The target is a DUF342 domain-containing protein from Enterococcaceae.

Target sequence: MGNKNEQERSRNNRLISEKERNIDELSDDRRKLEDSLLFLNDHLQRGYRSLTSINEEDLRDGDHETLRLQRMNEEQEQLFHRHLQETEEEVLESYRSQRKVLDGEIEKLHKKRSEIPWD

Starting minibinder: MKSGKKMKEELRAILQALESLAKASKGSSKPKYREAFEEFAEDVLDALERIIRELEEKLEEEEEEEE

Predicted complex (target, then binder):
């Protein structure tokens, strides 16, 4: 009787620890993805500034081809920024949703453990 | 998960937009601009493909666990 209760308690503790590790992995995955998105954003900003710099003299001269290229670049930069912002929001929403599930599972396991008889 | 597929779709939209810009830039008469755009596009494509590959690996892992 007490030996079976201790085995069930140990199994329950292992499940709780597994869920806690899953939360750590979820947090690391979120950070990794956010870092990759920041890296991408940095390269986009630097790249567009470089393209603008190359075009500066022709833009001052009113060159029609260069004005068209610059407008296209600015419009696309705004689209990229919007997509990146939306992706960052989706990362946060995914984290919150998965965290809520894991927290609920841990709460259930704590309740089950508290119901295991001593003996 | 669902958001992983949505994130991948957003990043692929950026990839497609960049490919369209690369095509337009090849028509430019400005050699320095074409060269700079190619470097920019290559850097961005490398970063995008890395993120998309990570998302694809996560989606594959989730599908295997559901079996």
């Amino acid at each position: 009787m007490g030996n079976k209760n201790e085995q069930e308690r140990s199994r329950n503790n292992r499940l709780i620890s597994e869920k806690e590790r899953n939360i750590d992995e979820l947090s690391d995955d979120r950070r990794k993805l956010e870092d990759s998105l920041l890296f991408l954003n940095d390269h986009l900003q630097r790249g567009y500034r470089s393209l603008t710099s190359i075009n500066e003299e022709d833009l001052r001269d009113g060159d029609h081809e260069t004005l068209r290229l610059q407008r296209m670049n600015e419009e696309q930069e705004q689209l990229f920024h919007r997509h990146l912002q939306e992706t960052e929001e989706e990362v946060l929403e995914s984290y919150r949703s998965q965290r809520k599930v894991l927290d609920g599972e841990i709460e259930k396991l704590h309740k089950k453990r508290s119901e295991i008889p001593w003996d | 998960m669902k958001s992983g597929k949505k994130m991948k779709e957003e990043l692929r939209a950026i990839l497609q937009a960049l490919e369209s810009l690369a095509k337009a830039s090849k028509g430019s008469s400005k050699p320095k601009y074409r060269e700079a755009f190619e470097e920019f596009a290559e850097d961005v494509l490398d970063a995008l493909e890395r993120i998309i590959r990570e998302l694809e690996e996560k989606l594959e892992e989730e599908e295997e666990e559901e079996e």

All structures and binding outcomes here are computed predictions, not laboratory measurements.

Trial 1. With M7K and A36M, the binder likely ranks far below the starting design. Binder M7, in the first helix, lies against target L33, T87, E90 and V91, while A36, in the second, only grazes target L51 and I54. The variant cannot be placed reliably. A charge in that partly hydrophobic patch may be costly, though added bulk at 36 could also contribute.

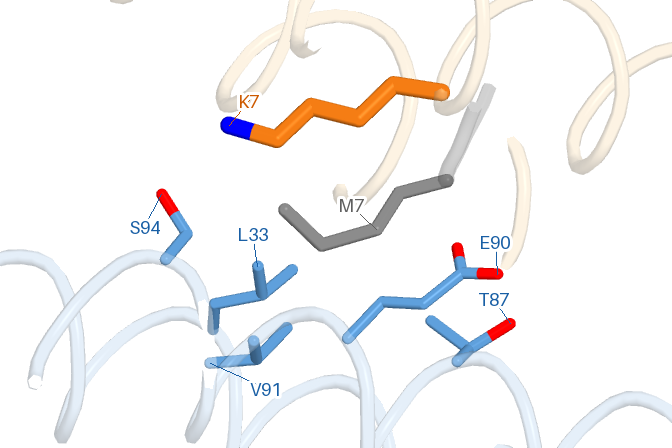
M7K beside target L33, T87, E90 and V91, with the old side chain gray, the new one orange and target residues blue. Dashes in these pictures mark polar contacts in a single prediction; some don't hold up in repeat predictions, and the text doesn't count them.

Trial 2. By the model's reckoning, the I14E, L55F variant is a weaker binder than the starting design. Binder I14 rests against target F80, H83 and L84, and binder L55 just reaches target L33. The variant's position is uncertain, but burying a carboxylate against F80 and L84 is a plausible penalty, as is crowding by F55.

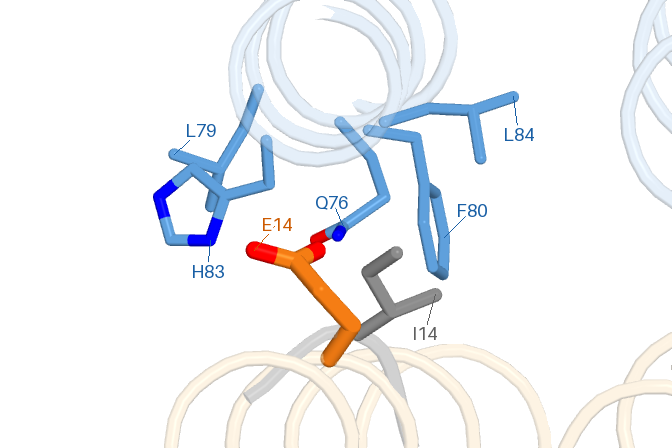
I14E beside target F80, H83 and L84.

Trial 3. Introducing K6M and R50Q is predicted to leave binding intact. Binder K6 leans on target E90, which M6 only brushes, and Q50 gives up the faint contact of R50 with target F39. Neither positive charge appears essential.

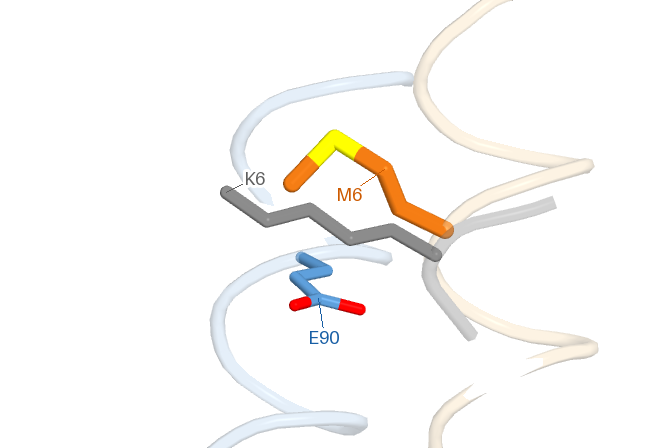
K6M beside target E90.

Trial 4. The changes are K6R and M7V, and the modelled hold on the target is neither tighter nor looser. Binder R6 adds a salt bridge to target E90. V7 keeps target T87, E90 and V91 but loses L33 and the backbone hydrogen bond to E90. A smaller hydrophobic residue seems acceptable here, although gain and loss may cancel.

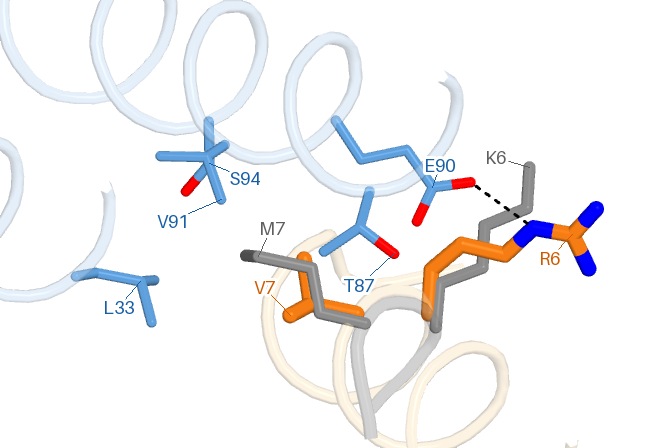
M7V and K6R beside target L33, T87, E90 and V91.

Trial 5. With E10F and Y33E included, the binder is expected to track the starting design closely. Binder E10 hydrogen-bonds to target H83 but sits near the like charges of E86 and E90; F10 trades all this for contact with target T87. Binder Y33 lies against target L51, N55 and L69 and hydrogen-bonds to N73. E33 loses the leucine contacts but bonds to both asparagines, so polar interactions may make up for the missing ring.

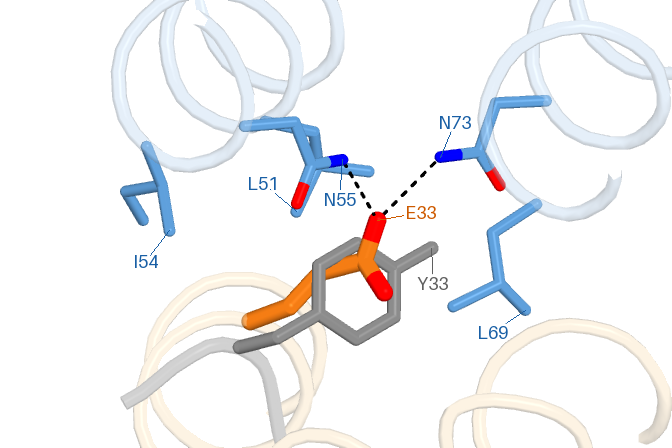
Y33E beside target L51, N55, L69 and N73.

Trial 6. Once L18E and L55M are in the sequence, predicted affinity is about the same. Binder L18 meets target F80, which E18 hardly reaches, and M55 grazes target T87 instead of L33. Position 18 accepts a charge, perhaps because it lies at the rim of the F80 patch.

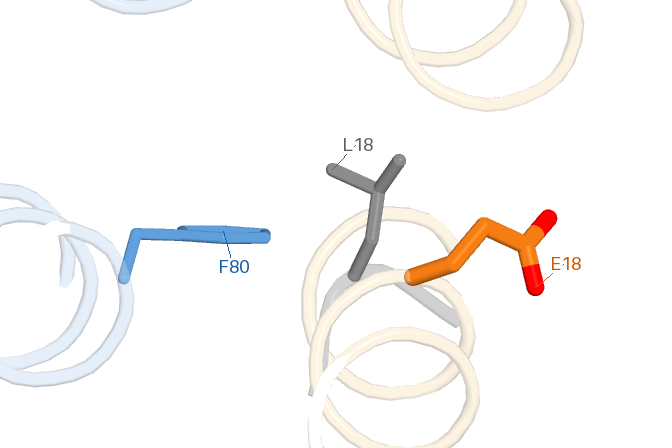
L18E beside target F80.

Trial 7. With Y33F and I51V, the binder likely ranks far below the starting design. F33 lacks the hydroxyl that bonds to target N73, and V51 shortens a binder side chain that rests on target S36. No dependable arrangement emerges. Since glutamate at 33 keeps the N73 bond and is tolerated, the missing hydroxyl is a reasonable suspect, but V51 may share the cost.

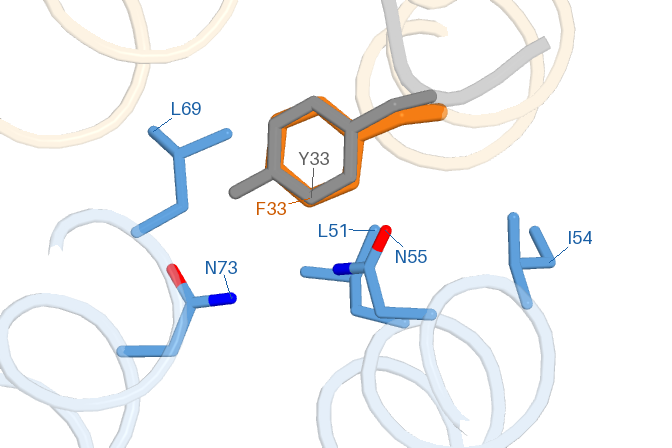
Y33F beside target L51, N55, L69 and N73.

Trial 8. The model rates the E10G, Y33L variant a far weaker binder than the starting design, and again cannot place it with confidence. Binder L33 has no polar group for target N73. G10 removes the side chain that bonds to target H83 and may also loosen the first helix. Either could matter.

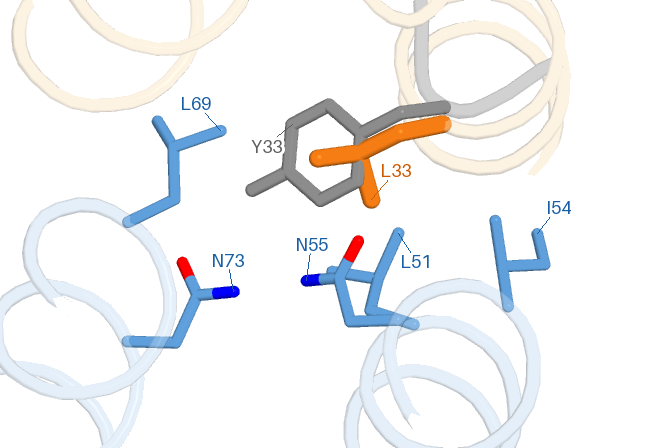
Y33L, laid onto the earlier design's pose, beside target L51, N55, L69 and N73.

Trial 9. Introducing M1F and K6M should leave predicted binding intact. The binder's first residue moves from target Q98 to S94, M6 again only skims target E90, and binder I14 loses touch with target L84. This end of the binder seems permissive.

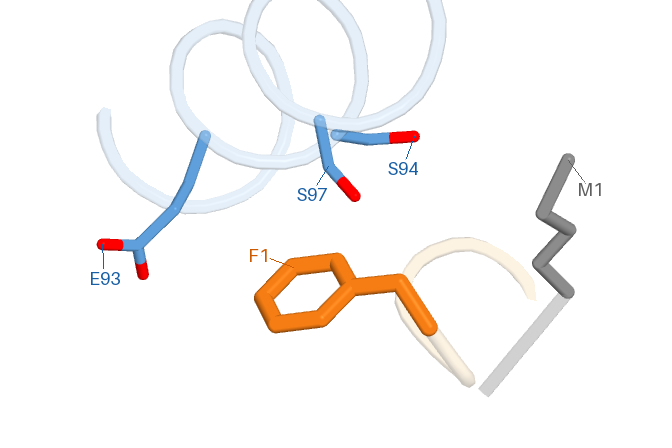
M1F, with the old binder laid onto the new pose, beside target E93, S94 and S97.

Trial 10. The changes are S3H and L55V, and the modelled hold is tighter. Binder S3 hydrogen-bonds to target S94; the larger H3 bonds to E90 and lies against E93 and S94. V55, like the leucine it replaces, only grazes target L33. Nearby, binder I51 gains target L37, and binder V44 takes over target L40 from binder L48. Histidine's wider reach is the more visible explanation, though valine may help the second helix settle. Both changes carry forward in the best design so far.

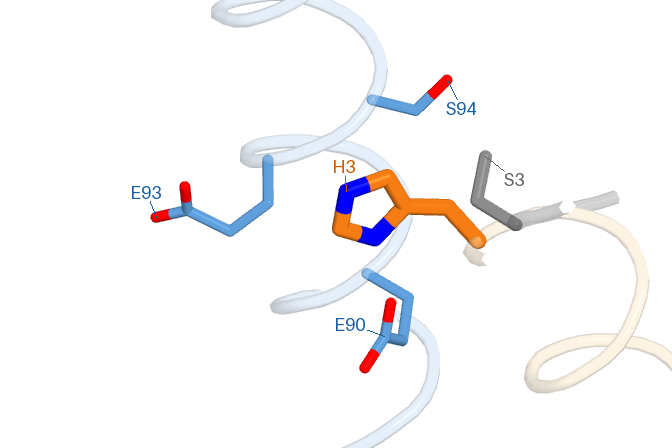
S3H beside target E90, E93 and S94.

Trial 11. With F40A and K58I included, the binder is expected to underperform the best design so far. Binder F40 spans target L44, G47, Y48 and L51, whereas A40 scarcely reaches G47. I58 loses the salt bridge of K58 to target D29 while adding contact with target L33. Emptying the space filled by the ring is the likelier cost, as the small G47 leaves room for a large partner.

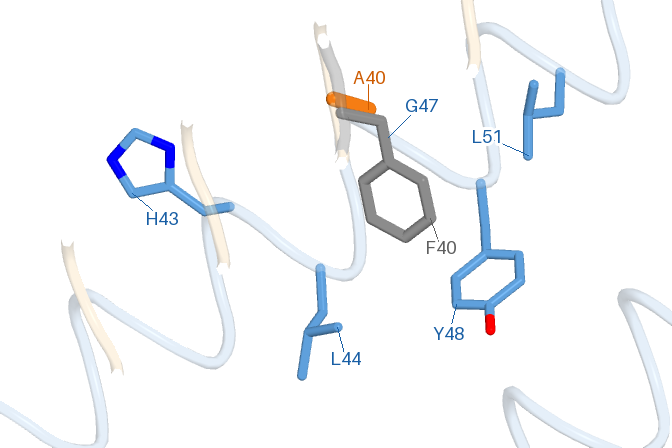
F40A beside target L44, G47, Y48 and L51.

Trial 12. Once E10M and S28W are in the sequence, predicted affinity is lower. Binder M10 touches target E86 and E90 but loses the hydrogen bond to H83. In the binder's loop, S28 only skirts target E65 and L69, while W28 lies against L69 and M72. Losing the H83 bond is tolerated in trial 5, so the contacts do not settle the cause; tryptophan may strain the loop.

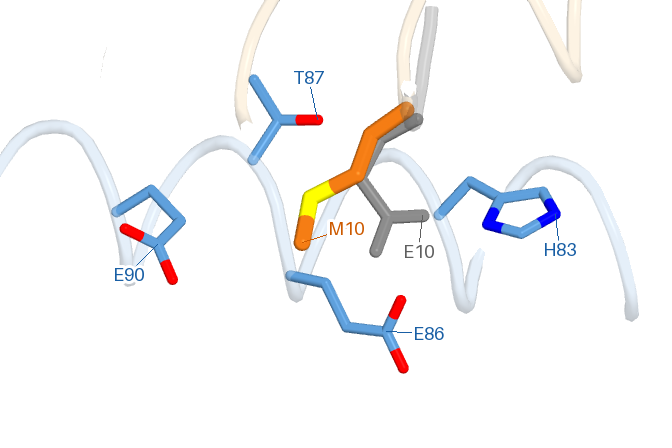
E10M beside target H83, E86, T87 and E90.

Trial 13. With Y33F and I51Q, the binder likely ranks far below the best design so far, and its placement is unreliable. Binder I51 now rests on target S36, L37 and L40, a largely hydrophobic surface that should suit glutamine poorly. F33 again cannot bond to target N73. Every nonpolar replacement at 33 so far accompanies a large predicted loss, though always with a second change.

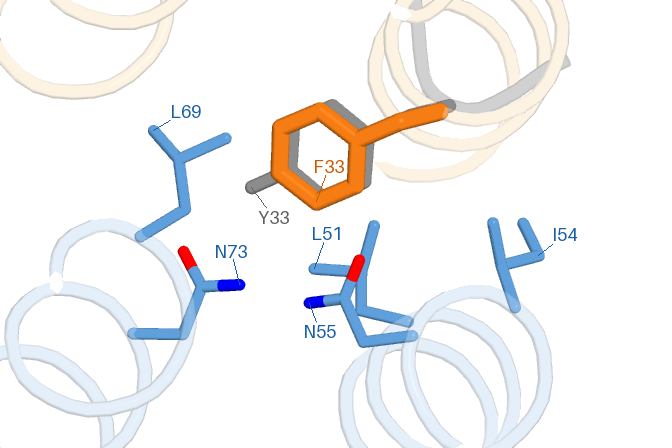
Y33F beside target L51, I54, N55, L69 and N73.

Trial 14. By the model's reckoning, the K6N, A17F variant binds more weakly than the best design so far. Binder N6 still touches target E90 but loses the salt bridge that K6 makes in this design. F17 extends alanine's contact with target F80 to Q76 and L79, yet binder H3 loses its bond to target E90 and M7 leaves target T87. The ring may displace the first helix, or asparagine may weaken it.

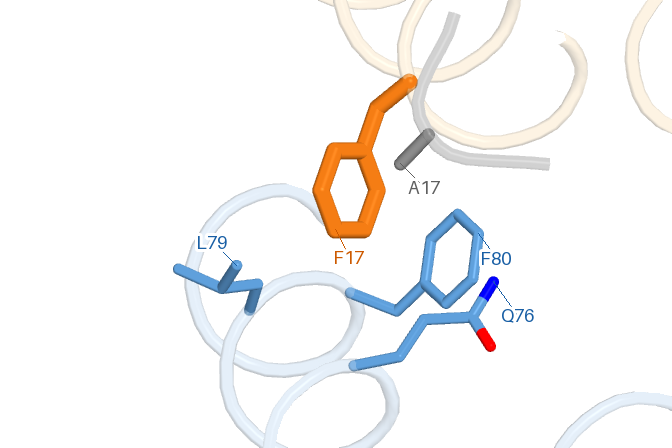
A17F beside target Q76, L79 and F80.

Trial 15. Introducing K58M and E65R is predicted to raise binding greatly. Binder M58 exchanges the salt bridge with target D29 for contact with target L33. Binder E65 has no steady partner, whereas R65 lies along target N22 and hydrogen-bonds to Q98. Binder E54 and E57 also engage target K32, the latter through a salt bridge. Arginine plausibly anchors the helix end beside an acidic stretch of the target, but its share cannot be separated from methionine's. Both changes are kept.

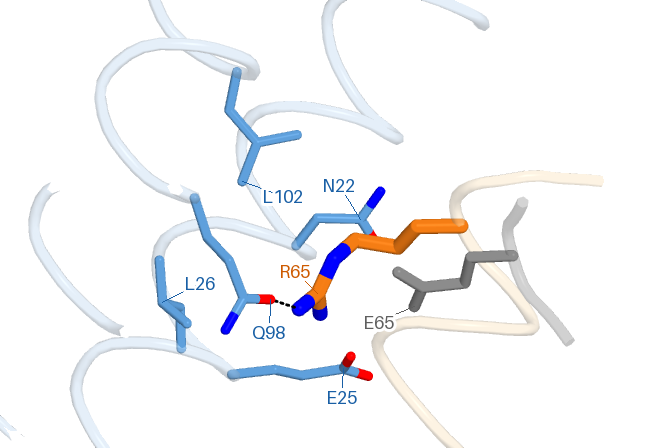
E65R, with the old binder laid onto the new pose, beside target N22, E25 and Q98.

Trial 16. The changes are L18M and L21S, and the modelled hold is tighter. Binder M18 keeps leucine's contact with target F80. L21 lies against target M72 and Q76, while S21 hardly reaches Q76. The contacts do not explain the gain, though less bulk at 21 might let the helix sit more comfortably. This becomes the best design so far.

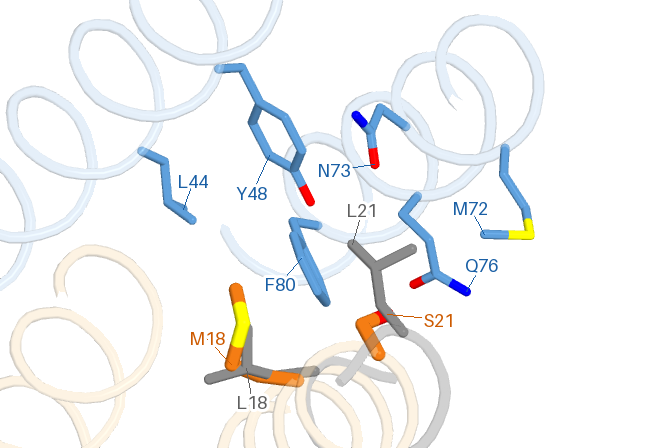
L21S and L18M beside target M72, Q76 and F80.

Trial 17. With V44R and E61S included, the binder is expected to underperform the best design so far. Binder R44 keeps valine's contact with target L44, reaches F80 and hydrogen-bonds to Y48. S61 replaces a glutamate near target E25 and D29 with a hydrogen bond to E25. Both look helpful, but binder L11 loses target T87, and burying arginine among hydrophobic residues may cost more than the new bonds repay.

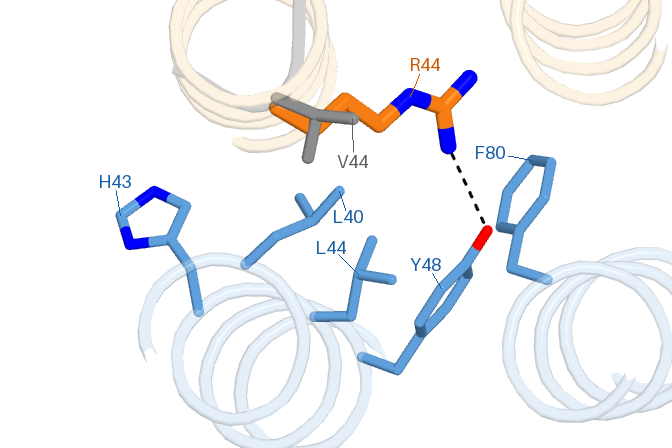
V44R beside target L44, Y48 and F80.

Trial 18. Once I14M and D43G are in the sequence, predicted affinity is higher. Binder M14 meets the same target F80, H83 and L84 as isoleucine. G43 largely gives up aspartate's contact with target H43, which now hydrogen-bonds to the backbone of binder F40 and touches binder V44. Binder A47 also reaches target F39. Removing the side chain may let the helices draw closer, and flexible methionine may fit its patch better. Both changes are kept.

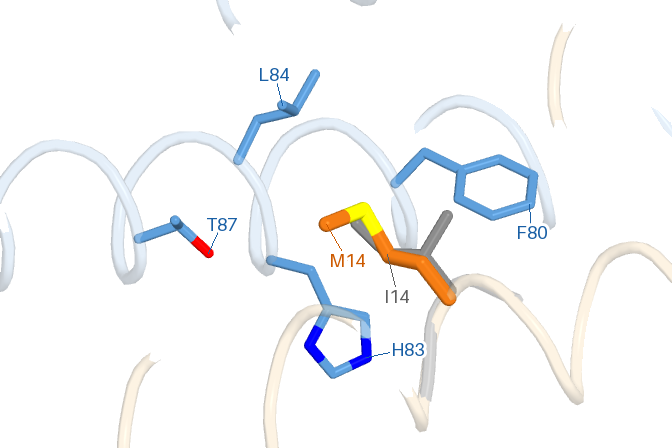
I14M beside target F80, H83 and L84.

The best design overall carries S3H, I14M, L18M, L21S, D43G, L55V, K58M and E65R. It is predicted to bind far better than the start, with a confidently modelled interface.

Final sequence: MKHGKKMKEELRAMLQAMESSAKASKGSSKPKYREAFEEFAEGVLDALERIIREVEEMLEEEEEREE

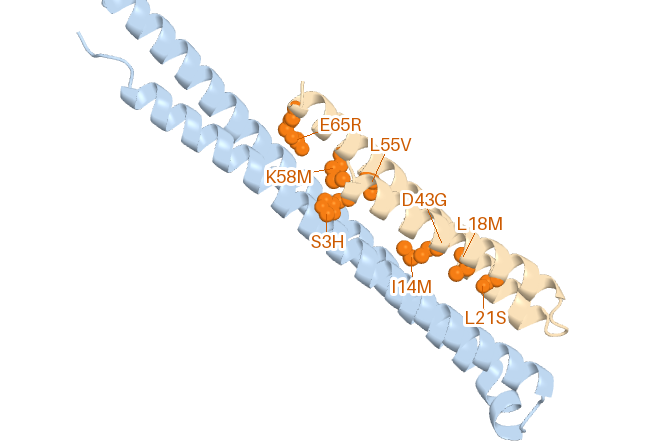
The final complex, with the target pale blue, the binder pale orange and side chains that differ from the start as orange spheres.

The predictions favor a hydrophobic core with polar anchors around it, although the paired changes make each preference an inference. On the binder's first helix, that means methionine or valine at 7, against target E90 and V91, and isoleucine or methionine at 14, against target F80, H83 and L84. On the second, it means a large ring at 40, over target L44, G47, Y48 and L51, with valine at 44 and isoleucine at 51 along the neighbouring target leucines.

The favored anchors are a hydrogen-bonding side chain at binder 33 for target N73, histidine at 3 for target E90, and arginine at 65 for target N22, E25 and Q98, the last paired with methionine at 58. The final design also holds target E65 and D58 through binder loop residues S28, S29 and K30. Small residues at binder 21, 43 and 55 accompany predicted gains, while positions 1, 6 and 18 allow some variety.

The predictions argue against charge at binder 7, 14 or 44, a nonpolar residue at 33, alanine at 40, a shorter or polar residue at 51, and large rings at 17, 28 or 55. Extra contacts alone are no guide, since several variants add them and are still predicted to bind more weakly.